# Sequence changes in a minibinder against toxin Doc

Target, toxin Doc from Streptosporangiales: MIRYISCEQGLRIARHATGAPIEVRDIGLFEAALLRPQTSLFGRDAYPDLPTKAAAILHSILSNHPFVDGNKRAGWLTTYVFCAKNGVEIEPQDDDAAYDFVIAVASGKLTEVGEIADVLRGFTAAS

Starting binder: MSKEQKRKNGLKLLLIMLALSDEDQSEEETRKEFEKLAKKKGVKNEEQFEKIFKKIMGGDSDEITMEDLEKLFD

All structures and effects on binding described here were computed, and none was measured experimentally.

## Mutant 1

Changing binder isoleucine 16 to threonine was predicted to be beneficial, and this mutant became the incumbent, the design on which further changes were made. In helix 1, isoleucine had packed against target Tyr80 and Ala84, whereas threonine kept only Ala84. Binder Asp22 gained a hydrogen bond to target Gln9, so the smaller side chain may have let the helix settle differently.

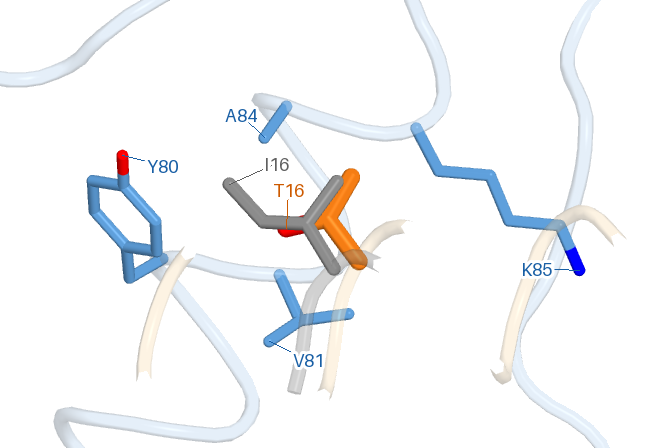
Isoleucine 16 (gray) to threonine (orange), with target Tyr80, Val81, Ala84 and Lys85 in blue. The close-ups each come from a single predicted structure, whose polar contacts are dashed; the description keeps to bonds found in a majority of the models.

## Mutant 2

Leucine 11 to aspartate, alanine 19 to methionine and leucine 20 to tyrosine together came out far behind the incumbent in the prediction. No reliable binding mode emerged. The original helix 1 residues had rested against target His16, Lys85 and Arg3, where added charge or bulk may have fitted poorly.

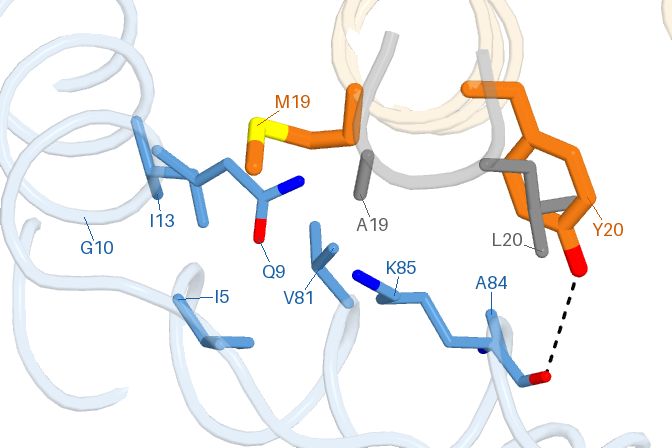
Alanine 19 to methionine and leucine 20 to tyrosine, near target Gln9, Val81 and Lys85.

## Mutant 3

Combining lysine 12 to valine, leucine 15 to methionine, leucine 20 to isoleucine and glutamate 23 to tryptophan was predicted to be strongly deleterious. Positions 12 and 15 kept their partners. Position 20 lost its packing against target Arg3 and Lys85, and loop position 23 its salt bridges to them, plausibly loosening the hold on this basic patch.

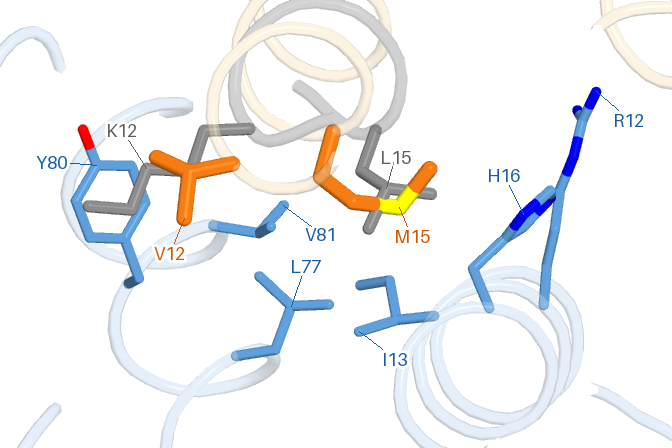
Leucine 15 to methionine and lysine 12 to valine, facing target Ile13, His16, Leu77 and Tyr80.

## Mutant 4

Leucine 11 to asparagine came out behind in the prediction. Leucine had packed against target His16, while the polar asparagine only grazed His16 and Leu77, suggesting that this surface preferred a nonpolar partner.

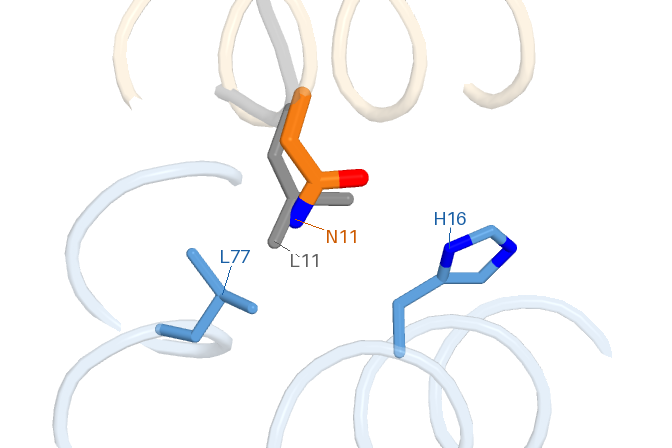
Leucine 11 to asparagine, beside target His16 and Leu77.

## Mutant 5

Glycine 10 to valine, lysine 12 to arginine, threonine 16 to isoleucine and glutamine 25 to serine were jointly predicted to be highly deleterious. Their own contacts changed little, but binder Leu18 and Leu20 lost their packing against the target. Undoing the earlier gain at position 16 may have contributed.

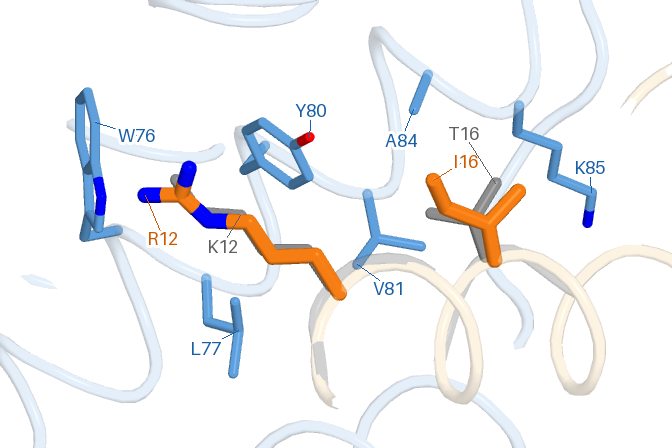
Threonine 16 to isoleucine and lysine 12 to arginine, with target Tyr80 and Ala84.

## Mutant 6

A mutant carrying lysine 12 to arginine, glutamate 23 to aspartate and glutamate 33 to serine came out behind in the prediction. Binder Asp23 retained salt bridges to target Arg3 and Lys85 but lost the longer glutamate's packing. In helix 2, uncharged Ser33 gave up another bridge to Arg3. Either loss could have mattered.

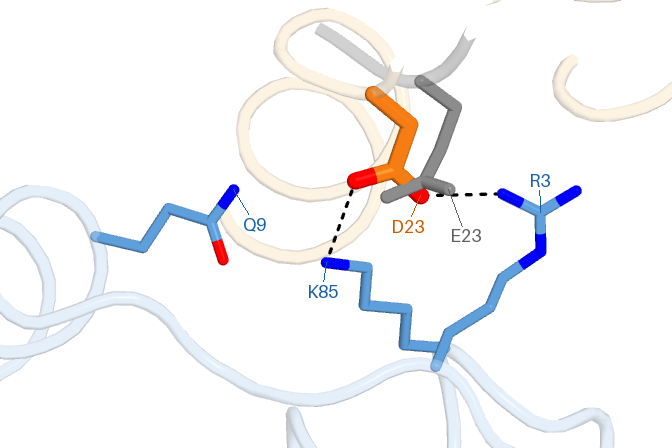
Glutamate 23 to aspartate, near target Arg3, Gln9 and Lys85.

## Mutant 7

Lysine 8 to isoleucine, leucine 11 to alanine and leucine 37 to tyrosine were predicted to be strongly deleterious in combination. Helix 1 lost a salt bridge to target Asp95 and packing against His16. Binder Tyr37 formed a hydrogen bond to target Tyr80, but binder Lys41 lost its own, probably leaving little compensation.

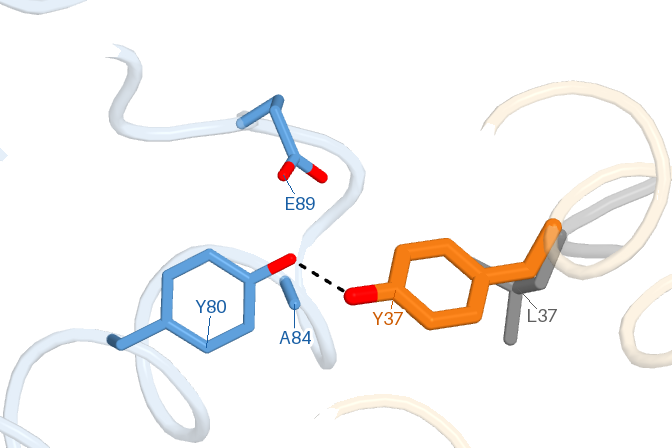
Leucine 37 to tyrosine, with target Tyr80, Ala84 and Glu89.

## Mutant 8

Alanine 19 to serine was predicted to be neutral and was not retained. Serine preserved the backbone hydrogen bond to target Gln9 and packing against Lys85, though not the bond to Lys85. The site apparently accepted another small residue.

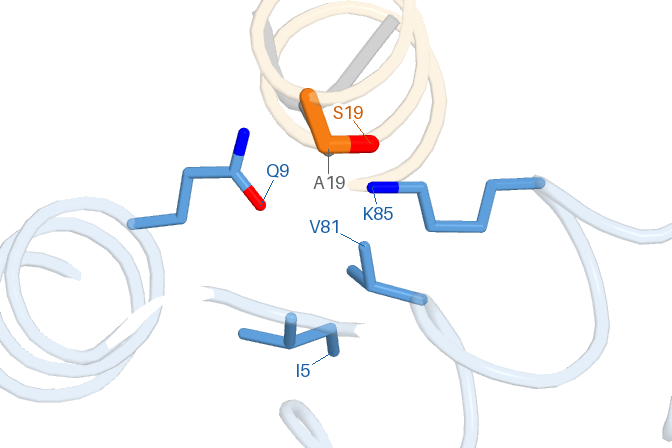
Alanine 19 to serine, among target Ile5, Gln9, Val81 and Lys85.

## Mutant 9

Lysine 8 to glutamate, glutamine 25 to leucine and lysine 41 to methionine came out level in the prediction, leaving the incumbent in place. Charge reversal moved the salt bridge of position 8 from target Asp95 to Arg73. Binder Met41 lacked lysine's polar links to target Tyr80, Glu89 and Glu91, so gains and losses may have cancelled.

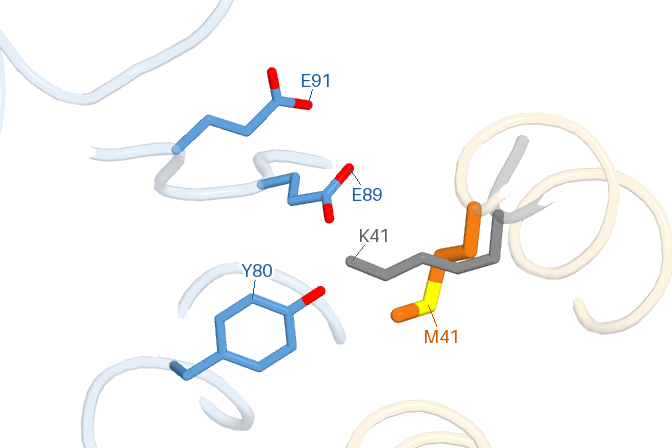
Lysine 41 to methionine, facing target Tyr80, Glu89 and Glu91.

## Mutant 10

Leucine 18 to tryptophan was predicted to be neutral and was set aside. The large ring kept contact with target Arg12 and reached Gln9, while binder Glu23 lost its salt bridge to target Arg3. Broader contact brought no net advantage.

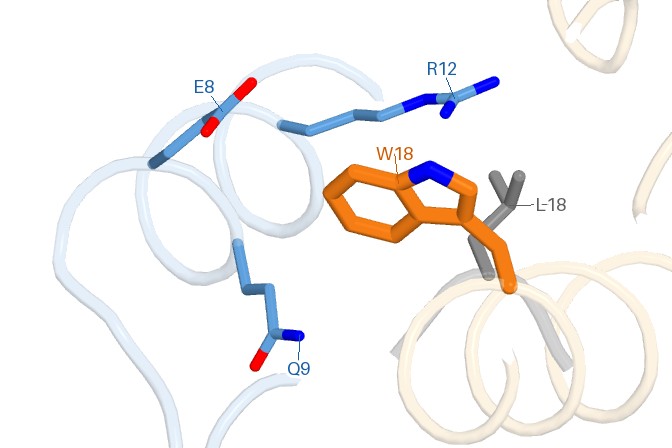
Leucine 18 to tryptophan, beside target Glu8, Gln9 and Arg12.

## Mutant 11

With leucine 11 to methionine, leucine 15 to isoleucine and leucine 37 to valine, the design came out far behind in the prediction. Position 15 exchanged target Leu77 for Val81, and binder Ala19 lost its backbone hydrogen bond to target Lys85. Isoleucine branches close to the backbone and may have shifted helix 1, although its effect was not isolated.

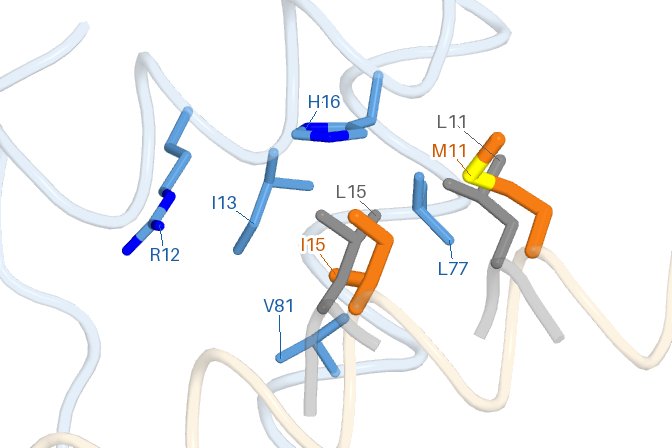
Leucine 15 to isoleucine and leucine 11 to methionine, with target Ile13, His16, Leu77 and Val81.

## Mutant 12

Lysine 8 to phenylalanine, leucine 11 to phenylalanine, lysine 12 to arginine and threonine 16 to isoleucine were together predicted to be strongly deleterious. Position 8 lost its salt bridge to target Asp95. Added packing against target Leu77 and Tyr80 apparently could not offset this and other lost contacts along helix 1.

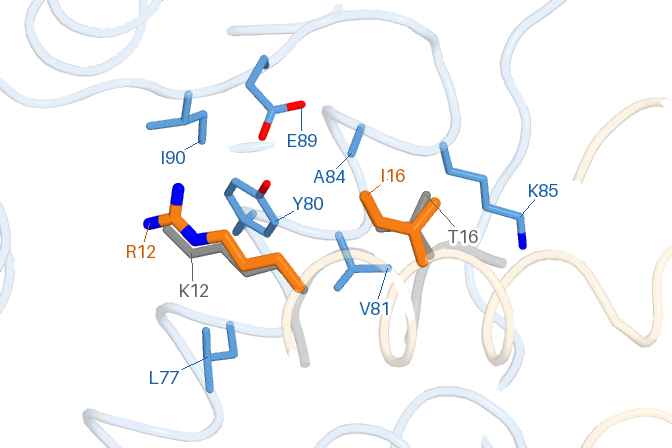
Threonine 16 to isoleucine and lysine 12 to arginine, near target Leu77, Tyr80 and Ala84.

## Mutant 13

Alone, lysine 12 to arginine was predicted to be neutral, and the incumbent stood. Both long, basic side chains lay against target Tyr80. This suggested that the earlier setbacks involving this change had depended on its companions.

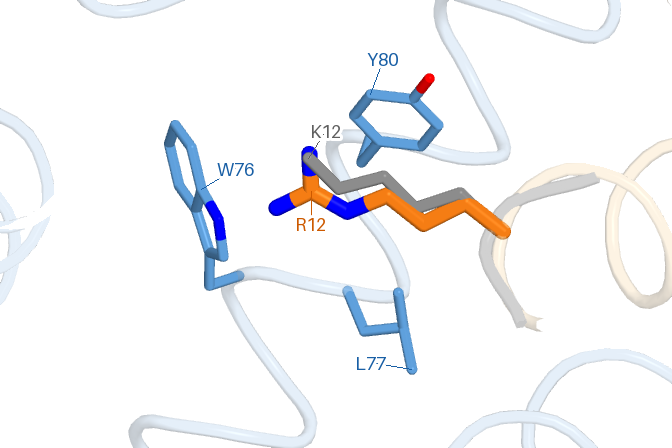
Lysine 12 to arginine, beside target Trp76, Leu77 and Tyr80.

## Mutant 14

Alanine 19 to lysine came out far behind in the prediction. The binder could no longer be placed with confidence. Alanine had sat close enough for its backbone to bond with target Gln9 and Lys85, so a long cationic side chain probably met crowding, repulsion from Lys85, or both.

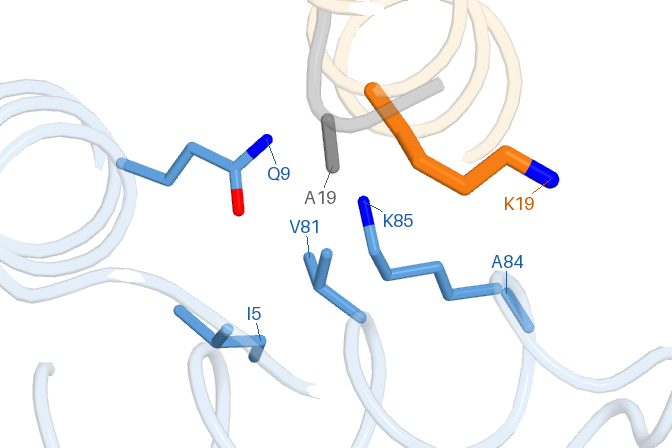
Alanine 19 to lysine, among target Ile5, Gln9, Val81 and Lys85.

## Mutant 15

The combination of lysine 8 to tyrosine, leucine 11 to valine and leucine 20 to tryptophan was predicted to be highly deleterious. Position 8 traded its salt bridge for a hydrogen bond to target Trp76, and the shorter Val11 only brushed target His16. Binder Ala19 lost both backbone hydrogen bonds, perhaps displaced by its bulky new neighbor.

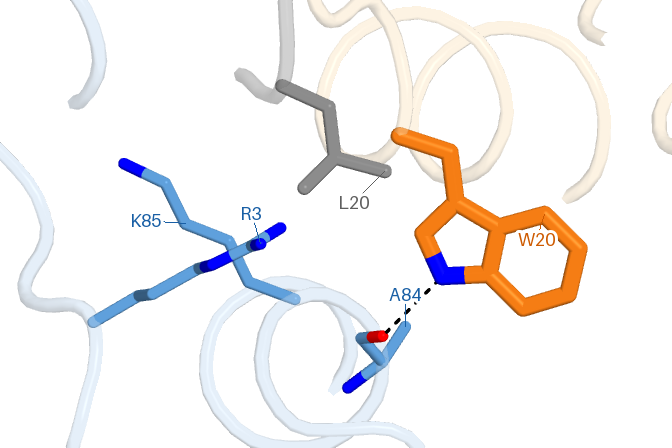
Leucine 20 to tryptophan, with target Arg3, Ala84 and Lys85.

## Mutant 16

Leucine 11 to glutamate, lysine 12 to alanine, leucine 15 to asparagine and aspartate 22 to valine came out far behind in the prediction. Modelling gave no dependable complex. Polar or shortened side chains presumably stripped helix 1 of the surface that had covered target Ile13, His16, Leu77 and Tyr80.

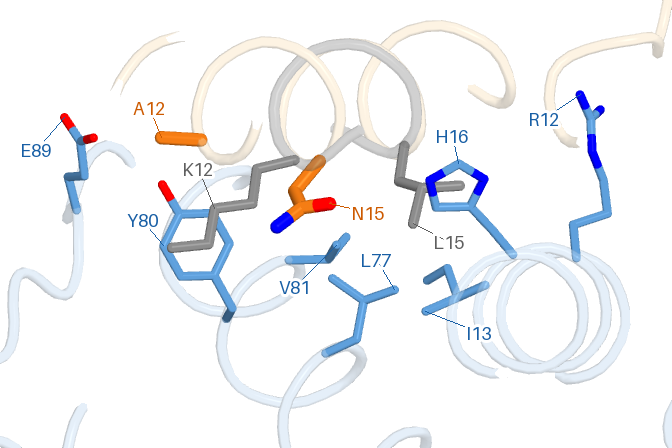
Leucine 15 to asparagine and lysine 12 to alanine, facing target Ile13, His16, Leu77 and Tyr80.

## Mutant 17

Lysine 8 to glutamate, lysine 12 to arginine and lysine 36 to glutamate were jointly predicted to be beneficial, giving a new incumbent. Binder Glu8 paired with target Arg73, binder Arg12 stayed against target Tyr80, and Glu36 in helix 2 made no lasting contact. A more negative binder may have suited the target's basic residues, but the contacts did not single out a cause.

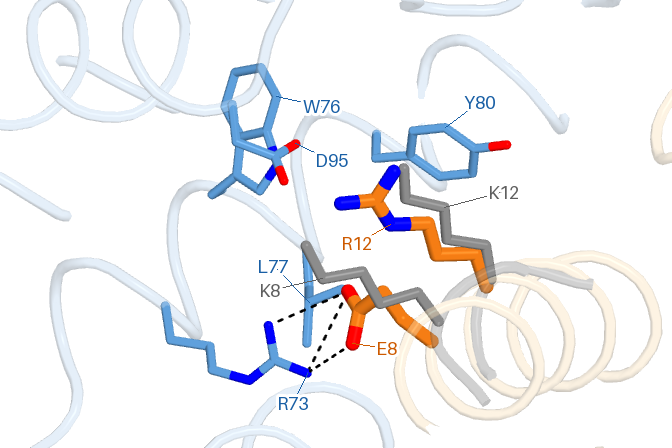
Lysine 12 to arginine and lysine 8 to glutamate, with target Arg73, Tyr80 and Asp95.

## Mutant 18

Leucine 13 to phenylalanine, alanine 19 to glycine, serine 26 to threonine and serine 61 to aspartate came out ahead in the prediction, and all were carried forward. Where the loop serine had made no stable contact, Asp61 formed salt bridges to target Arg12 and Arg15 and hydrogen bonds to His16, a plausible but unproven source of the gain. Binder Gly19 kept both backbone hydrogen bonds, while Phe13 and Thr26 did not engage the target.

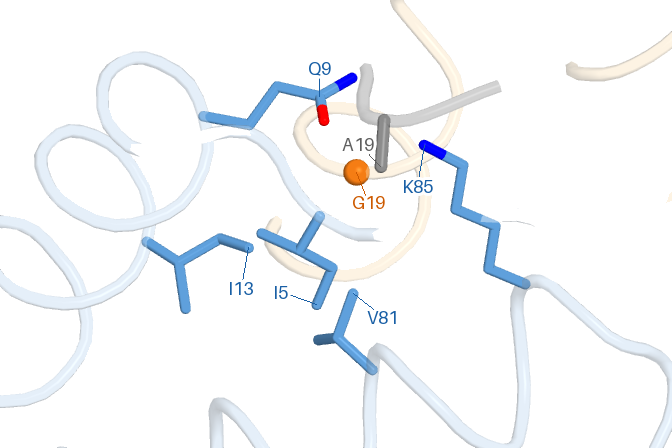
Alanine 19 to glycine, near target Gln9, Ile13, Val81 and Lys85.

## Mutant 19

Leucine 11 to tyrosine, glutamate 33 to aspartate, lysine 41 to leucine and aspartate 61 to threonine were predicted to be strongly deleterious as a set. No trustworthy arrangement of the two chains was found. Removing the charges that had paired with target Arg12, Arg15 and Glu89 may have contributed, as may extra bulk beside target His16.

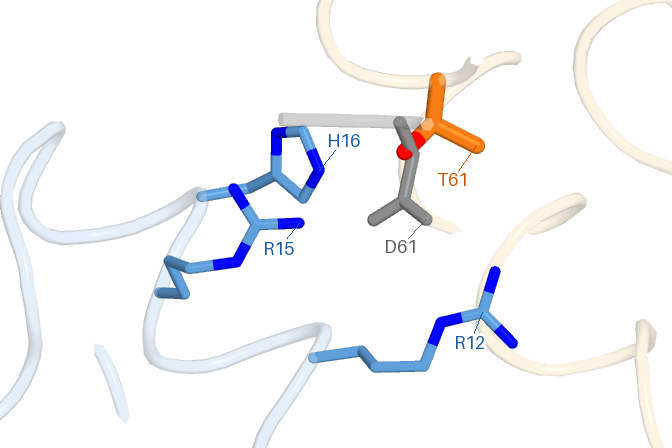
Aspartate 61 to threonine, beside target Arg12, Arg15 and His16.

## Final design and target preferences

Mutant 18 was the best design overall and came out far ahead of the starting binder in the prediction.

Final binder: MSKEQKRENGLRFLLTMLGLSDEDQTEEETRKEFEELAKKKGVKNEEQFEKIFKKIMGGDDDEITMEDLEKLFD

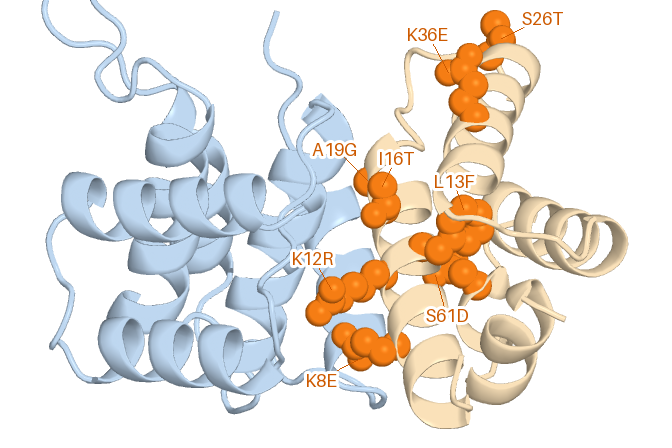
The final complex, with the target pale blue, the binder pale orange and side chains that differ from the start as orange spheres.

The predictions favored a nonpolar face on binder helix 1, with leucines 11, 14, 15 and 18 covering target Ile13, His16 and Leu77, and lysine or arginine at position 12 against target Tyr80. Threonine was preferred to isoleucine at position 16. Position 19 accommodated glycine, alanine or serine, small residues that let the backbone approach target Gln9.

Around this core, the favored design offered complementary charges. Binder Glu8 met target Arg73, binder Asp22 and Glu33 met the target's Arg3 and Lys85 patch, and binder Asp61 met target Arg12 and Arg15. Binder Lys41 paired with target Glu89, although one neutral mutant did without it.

Single changes argued against asparagine at binder position 11 and lysine at 19. With less certainty, because the changes came in groups, the predictions also disfavored replacing leucines 15 and 20 or removing acidic side chains that faced the target's arginines.